# Designing a minibinder for ribosome hibernation promoting factor

A phenylalanine sits in a loop between a strand and a helix of our target, the ribosome hibernation promoting factor of Bacteroidota. A 92-residue minibinder surrounds it, pairing a strand with each of two target strands and laying helices alongside. Every structure and binding effect here is predicted by computer, and none is measured.

Target: MKVHTEAVQFKADSKLIDYVEKKVGKMEQYFDHIIEAQVYLKLENSGQVRDKIAEVRLSVPGDTIIVKETSKTFEASIDSAVDTLKRQLIKYKEKNDKVTR

Starting design: SFKIIIKIEIPVEDPEMLLDLVEIFGYDYGVDLDKVEKEVKNLKPSKENILKLMEKYLGDKLSEESWETIEKIADIVEKGPKKIILEETINN

A model of the two together, with the target as the first chain:
Amino acid sequence: MKVHTEAVQFKADSKLIDYVEKKVGKMEQYFDHIIEAQVYLKLENSGQVRDKIAEVRLSVPGDTIIVKETSKTFEASIDSAVDTLKRQLIKYKEKNDKVTR
Amino acid sequence: SFKIIIKIEIPVEDPEMLLDLVEIFGYDYGVDLDKVEKEVKNLKPSKENILKLMEKYLGDKLSEESWETIEKIADIVEKGPKKIILEETINN
Repeated sequence: MKVHTEAVQFKADSKLIDYVEKKVGKMEQYFDHIIEAQVYLKLENSGQVRDKIAEVRLSVPGDTIIVKETSKTFEASIDSAVDTLKRQLIKYKEKNDKVTR
Repeated sequence: SFKIIIKIEIPVEDPEMLLDLVEIFGYDYGVDLDKVEKEVKNLKPSKENILKLMEKYLGDKLSEESWETIEKIADIVEKGPKKIILEETINN
């Protein structure tokens, strides 16, 4: 039997969505040519309380930077993903600076 | 400025999806998730159980728009086991 997947527009004023916007949106402070960010939040079985997976795909000129972090709370996984993304973005900028210089 | 696309995936056939809903919609409201987990252990996902649980833990905290989304989720769950993806796009 085929499992039905339905998409629901999330028009709620949501503190979780606000947190993602706040943390991911600030990546513009580190690089002003970001094209798009795709943020996937998932819950995975791991016992009592599910693991929270935050995967962020950041589109930049010539590359896509992908980070994936797992924690027991959405806040922690999002924080970890953004921290890793910052470090990867710095490396991307340094690589591009050396090529152009 | 860039577009942020957010997708939240909920596997609705699992009894733990009731806890997932409280955690997603109740983020940063200080809900005691251990208490919710104990309560949902013996509940099956259904429209009635979703609405009762969300009212109990978040009834005085959520906006009208949040309740509209919860009711849509509850209707989908009533139709049978499914995966639900909550989507939002933000122009940063």

Each round alters the running best. Replacements are always in the binder, and the target's residues are identified as such.

## Round 1: Ile76→Leu and Ile84→Glu

Is this pair predicted to make the binder less effective?

Result: Yes, less effective. Helical Ile76 rests on target Glu6, which leucine only grazes. In the second strand, Glu84 gives up isoleucine's faint contact with target Glu6 and Val8. Neighbouring Lys83 loses its backbone bond to target Glu6, suggesting a looser strand pairing.

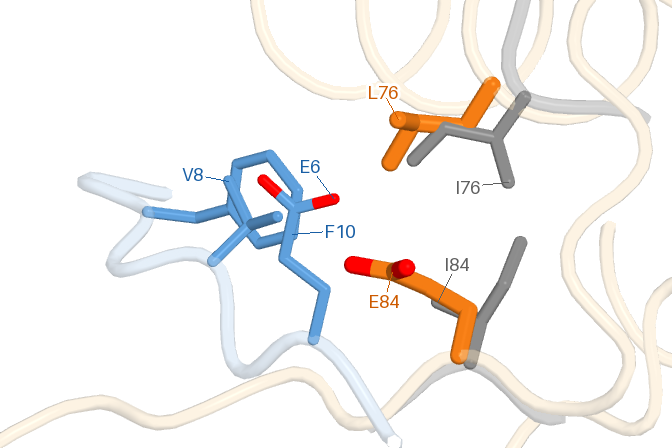
Ile76→Leu and Ile84→Glu near target Glu6, Val8 and Phe10, with old side chains gray, new ones orange and target residues blue. Here and below, any dashes link polar atoms that lie close in one sampled model; the text follows the consensus of the predictions, so the two can differ.

## Round 2: Lys7→Arg and Glu23→Lys

How would you characterise the predicted outcome?

Result: Impaired binding. Arg7 keeps the first strand's backbone pairing and adds hydrogen bonds to target Gln38 and Tyr40. Reversing the charge at helical position 23, however, removes a salt bridge to target Lys52, the likelier source of the loss.

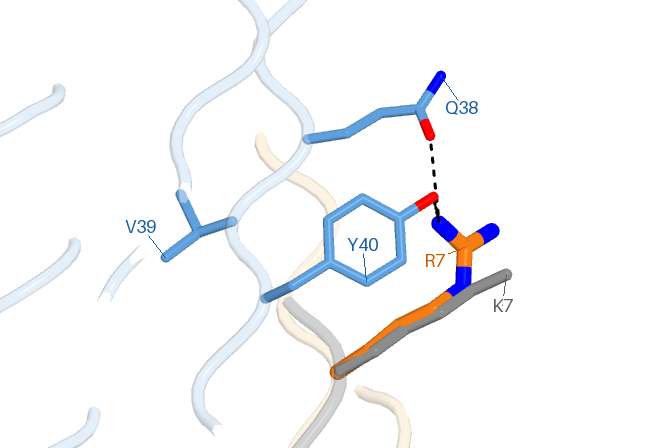
Lys7→Arg beside target Gln38, Val39 and Tyr40.

## Round 3: Asp20→Trp and Leu86→Tyr

Should the binder now do better or worse than the running best?

Result: Worse, by prediction. In the first helix, Trp20 reaches target Lys42, Leu43 and Phe74 but gives up aspartate's salt bridge to target Arg50. Tyr86 trades target Val8 for Ile17, while adjacent Glu87 loses a backbone bond to target Phe10. The added bulk apparently cannot repay these losses.

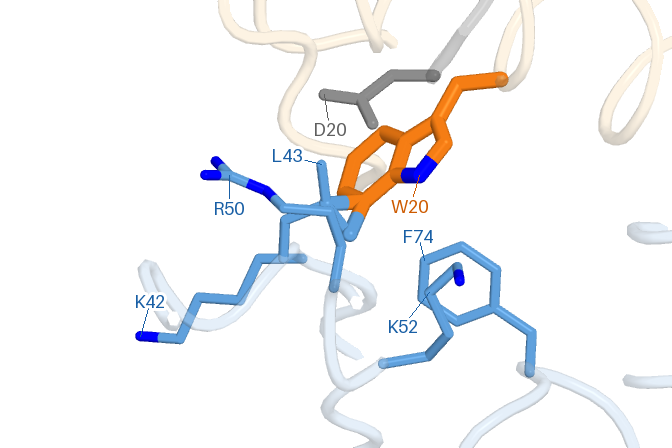
Asp20→Trp among target Leu43, Arg50 and Phe74.

## Round 4: Ile4→Val and Ile8→Met

Do these replacements weaken modelled binding?

Result: Yes, they do. Both lie in the first strand. Val4 still meets target Val24, but with a smaller side chain, and flexible Met8 keeps target Leu41 while losing Phe10. Isoleucine may fill these nonpolar spaces more snugly.

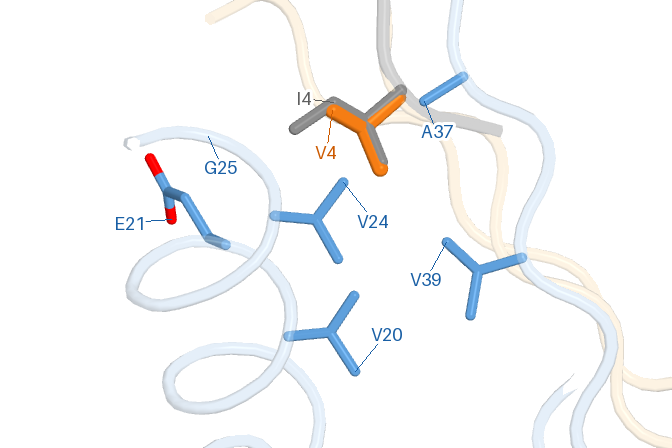
Ile4→Val near target Val20, Val24 and Ala37.

## Round 5: Ser66→Phe and Lys83→Thr

What binding outcome would you expect?

Result: Essentially unchanged predicted binding. Phe66, in the fourth helix, settles against target Ala12, which serine scarcely reaches. Thr83 leaves target Thr5 but preserves the backbone bonds to target His4 and Glu6, which do not require a lysine.

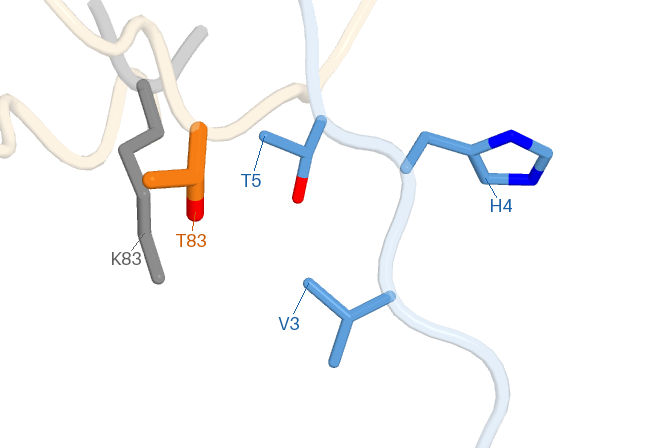
Lys83→Thr beside target Val3, His4 and Thr5.

## Round 6: Ile24→Ala and Ile85→Val

Does trimming these isoleucines leave binding better or worse?

Result: Worse in the model. Helical Ile24 brushes target Leu16, Leu43 and Phe74, whereas alanine makes no lasting contact. Val85 retains its strand pairing but no longer leans on target Thr5. Reduced nonpolar packing is a plausible cause.

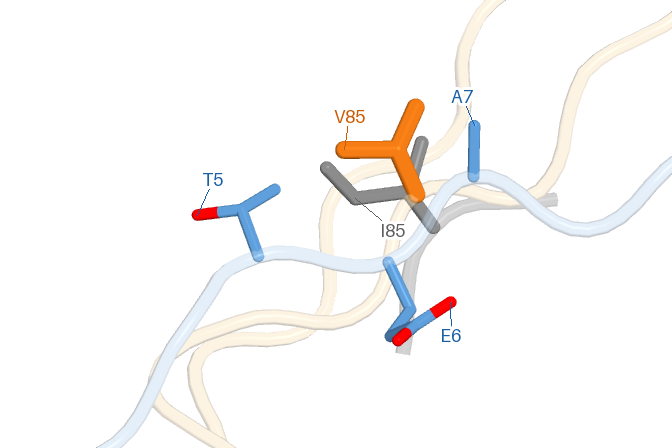
Ile85→Val opposite target Thr5, Glu6 and Ala7.

## Round 7: Ile4→Asn and Leu86→Phe

Is the binder expected to lose effectiveness?

Result: Yes, a great deal. No reliable bound arrangement emerges, so the new contacts are unknown. Ile4 normally rests on target Val24, and Leu86 on target Val8 and Phe10. Since the complex survives an aromatic residue at 86 in round 3, polar Asn4 in a greasy space is the stronger suspect.

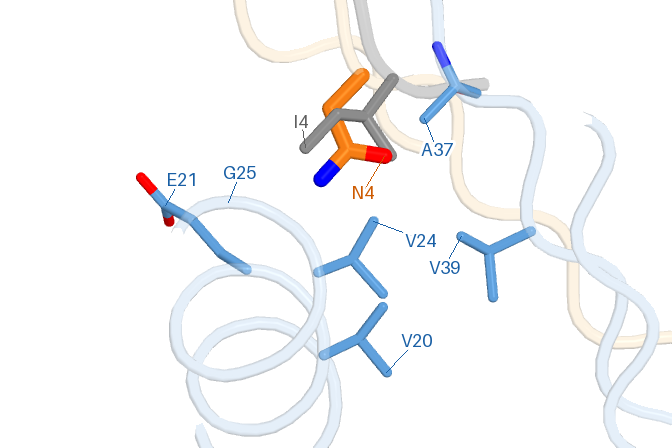
Ile4→Asn near target Val20, Val24 and Ala37.

## Round 8: Ile6→Glu and Glu87→Lys

How would you describe the modelled effect?

Result: Severely impaired binding, with no trustworthy placement on the target. Ile6 normally lies against target Ile17 and Val20, where burying a charge would probably be costly. Glu87 pairs with target Val8 and Phe10 through its backbone, though its charge reversal could also contribute.

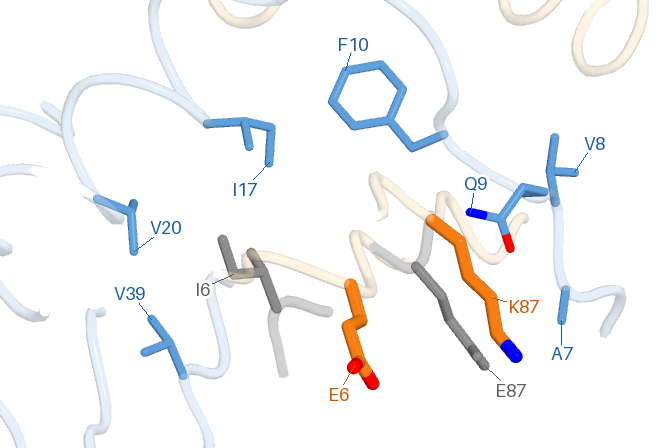
Ile6→Glu and Glu87→Lys laid onto the earlier design's pose, near target Val8, Phe10, Ile17 and Val20.

## Round 9: Thr69→Ile and Glu88→Ile

Is predicted binding better or worse than for the running best?

Result: Neither; it looks about equal. Helical Ile69 touches target Phe10, as threonine does. In the second strand, Ile88 exchanges a hydrogen bond to target Gln9 for packing on target Phe10 and Ile17, perhaps an even trade.

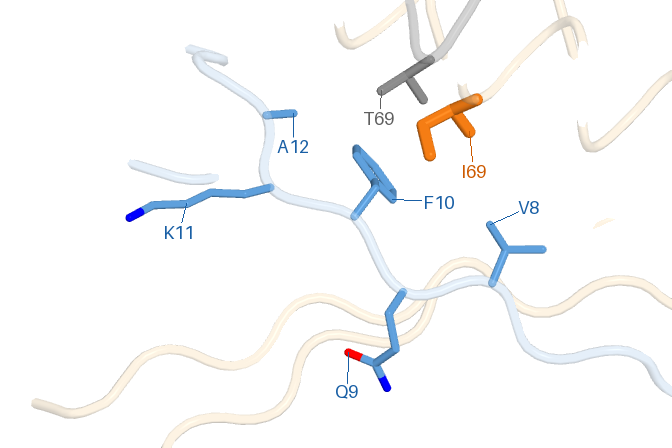
Thr69→Ile near target Phe10, Lys11 and Ala12.

## Round 10: Glu23→Arg and Ile24→Val

Do these neighbouring replacements reduce predicted binding?

Result: Yes, sharply. Arg23 puts positive charge beside target Arg50 and Lys52, turning a salt bridge into likely repulsion. Val24 only grazes target Phe10. Together with round 2, this suggests that the basic patch disfavors a positive residue at 23.

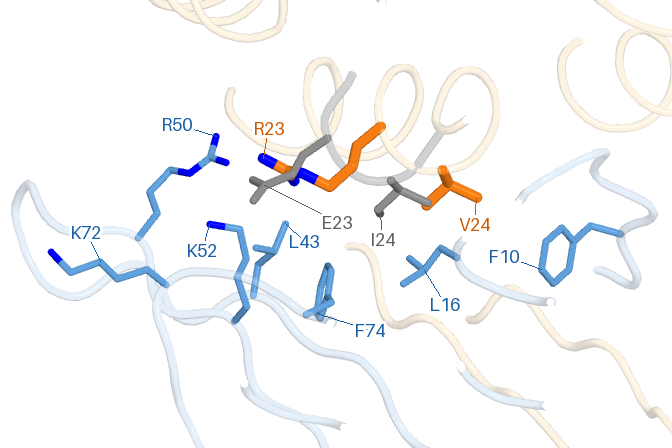
Glu23→Arg and Ile24→Val near target Phe10, Arg50 and Lys52.

## Round 11: Asp28→Gln and Ile76→Trp

What outcome does the model give?

Result: Impaired predicted binding. Loop residue Gln28 still touches target Lys15, but its backbone hydrogen bond and the negative charge are gone, and Tyr29 loses contact too. Trp76 covers target Val8 as well as Glu6. These contacts do not settle which replacement costs more.

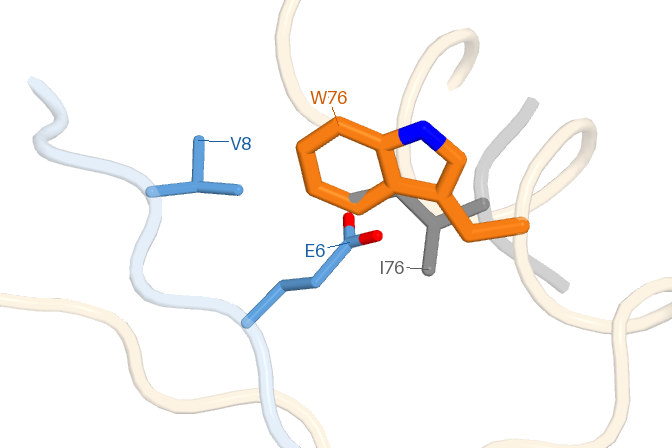
Ile76→Trp beside target Glu6 and Val8.

## Round 12: Phe2→Asp and Ile84→Thr

Will the binder fare better or worse?

Result: Worse, computationally. Phe2 begins the first strand in a pocket formed by target Val24, Gly25, Glu28, Ile34, Glu36 and Ala37. Aspartate keeps only target Glu28, a like charge. Thr84 changes a marginal contact, so the emptied pocket probably matters more.

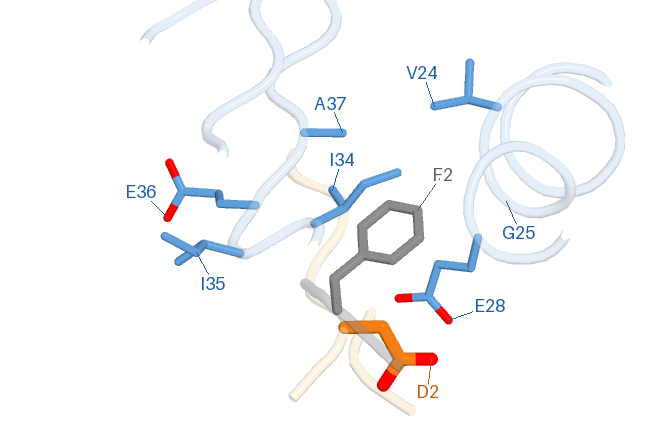
Phe2→Asp among target Val24, Glu28, Ile34 and Ala37.

## Round 13: Asn42→Gly and Ser66→Thr

Is this pair predicted to make the binder less effective?

Result: No, far more effective, and it becomes the running best. Thr66 sits against target Ala12 and hydrogen-bonds to the backbone of target Asp13, while Thr69 gains a bond to the backbone of target Lys11. Threonine offers both a methyl and a hydroxyl, which may suit this loop better than the phenylalanine of round 5. Binder loop position 42 has no stable target contact either way, but glycine could help the fold, so the credit cannot be divided.

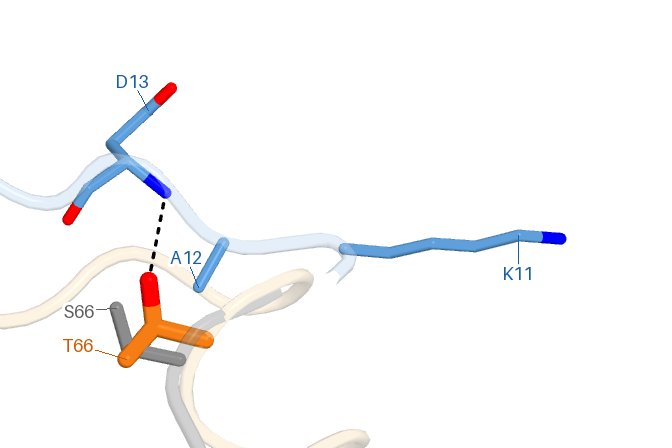
Ser66→Thr beside target Lys11, Ala12 and Asp13.

## Round 14: Lys7→Tyr and Glu16→Tyr

How would you characterise the predicted outcome?

Result: Improved binding, and both tyrosines are carried forward. Tyr7 preserves the strand pairing and spreads over target Gln38 as well as Tyr40. Helical Tyr16 keeps target Arg50 and adds Ser46. Broad rings may cover these surfaces better than flexible charged chains.

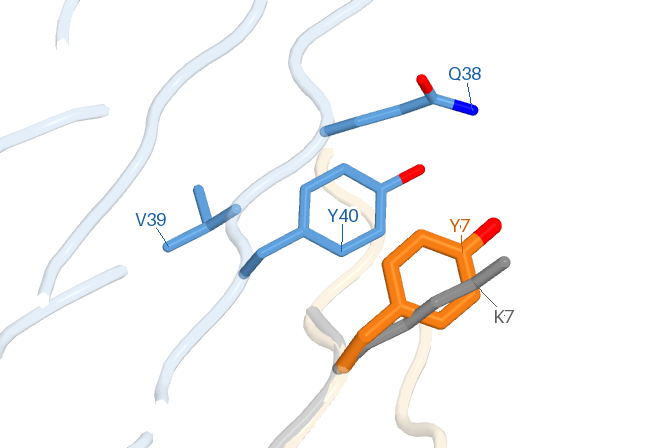
Lys7→Tyr across target Gln38, Val39 and Tyr40.

## Round 15: Phe2→Trp and Glu65→Met

Is modelled binding better or worse than for the running best?

Result: Neither; it is about equal, so the running best stays. Trp2 fills the same pocket and hydrogen-bonds to target Glu28, but Ser1 loses its own bond to that residue. Helical Met65 touches target Ala12 as well as Lys11, without a net benefit from the pair.

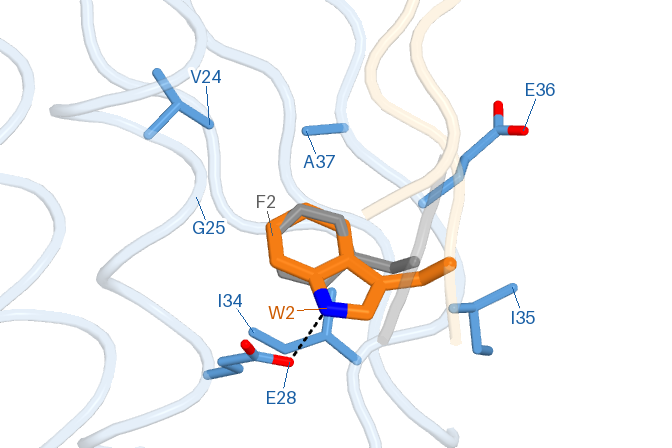
Phe2→Trp among target Val24, Glu28, Ile34 and Ala37.

## Round 16: Ile6→Lys and Tyr27→Phe

Does this pair weaken predicted binding?

Result: Yes, it does. Lys6 forms a salt bridge with target Glu21, but leaves target Leu41 and runs a charged side chain past target Ile17 and Val20. In the loop, Phe27 loses tyrosine's hydrogen bond to target Glu75 and trades target Phe74 for Lys15 and Tyr19. Either replacement could be responsible.

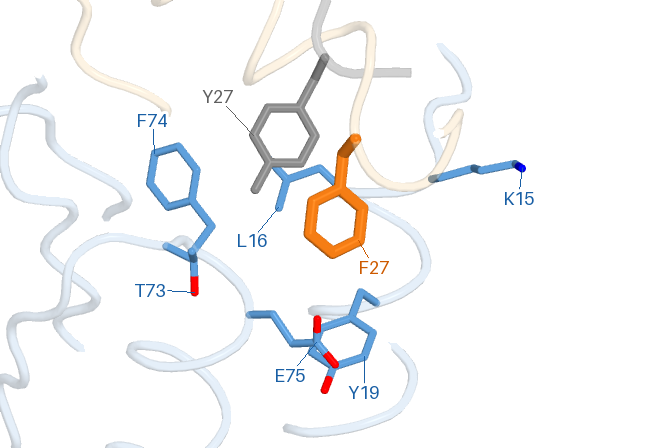
Tyr27→Phe near target Lys15, Leu16, Tyr19 and Glu75.

## Round 17: Tyr27→Phe and Glu87→Ile

What binding outcome would you expect?

Result: Improved predicted binding, giving a new running best. Phe27 again nestles among target Lys15, Leu16, Tyr19 and Glu75. Ile87, a residue well suited to strands, keeps the pairing with target Val8 and Phe10 and adds a backbone hydrogen bond to target Gln9. As Phe27 appears in both rounds, the contrast with round 16 points to a cost from Lys6, a benefit from Ile87, or both.

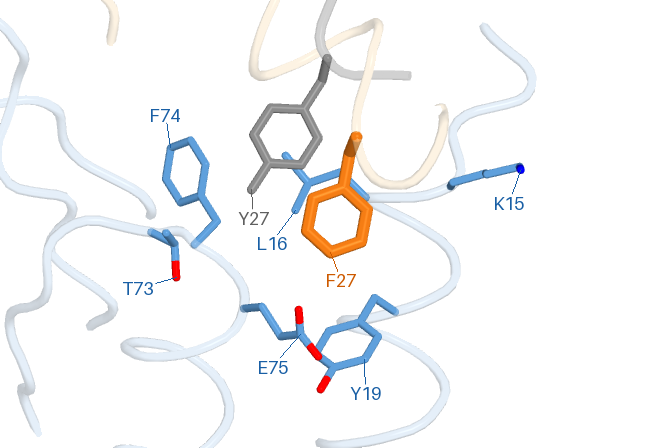
Tyr27→Phe among target Lys15, Leu16, Tyr19 and Glu75.

## The resulting design

The overall best comes from round 17 and carries Lys7→Tyr, Glu16→Tyr, Tyr27→Phe, Asn42→Gly, Ser66→Thr and Glu87→Ile. It is predicted to bind far better than the start, with a confidently modelled interface.

Final design: SFKIIIYIEIPVEDPYMLLDLVEIFGFDYGVDLDKVEKEVKGLKPSKENILKLMEKYLGDKLSEETWETIEKIADIVEKGPKKIILIETINN

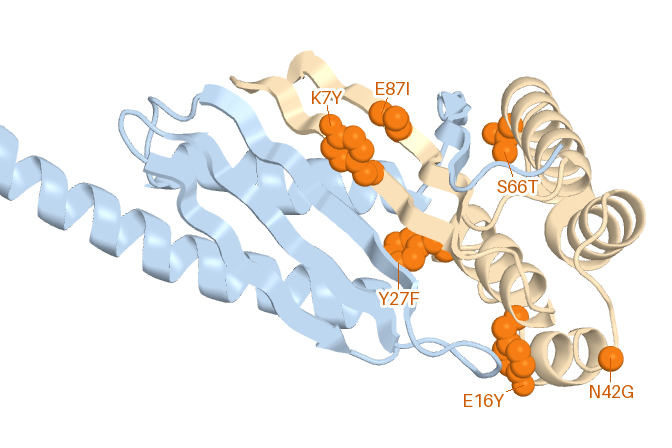
The whole final complex, with the target pale blue, the binder pale orange and side chains that differ from the start as orange spheres.

## What this target wants

Replacements come in pairs, so preferences at single positions are inferences. The predictions favor intact backbone pairing on both sides: the binder's first strand with target Ala37, Val39 and Leu41, and its second with target His4, Glu6, Val8 and Phe10.

Along the first strand, they favor an aromatic ring at 2, isoleucines at 4, 6 and 8, and tyrosine at 7 over target Tyr40. In the second, Ile85, Leu86 and Ile87 suit the modelled interface, with Ile76 nearby.

Target Arg50 and Lys52 appear to want acidic partners, supplied by binder Asp20 and Glu23. The best design also places Tyr16 against the target's loop around Gln48, Ile24 and Phe27 against target Leu16, and Thr66 against target Ala12 and Asp13, with Gly42 away from the interface.

The predictions discourage polar or charged side chains at binder positions 2, 4 and 6, positive charge at 23, and smaller side chains at 4, 24 and 85. An added hydrogen bond or salt bridge does not guarantee stronger predicted binding, so weigh each against the contacts it displaces.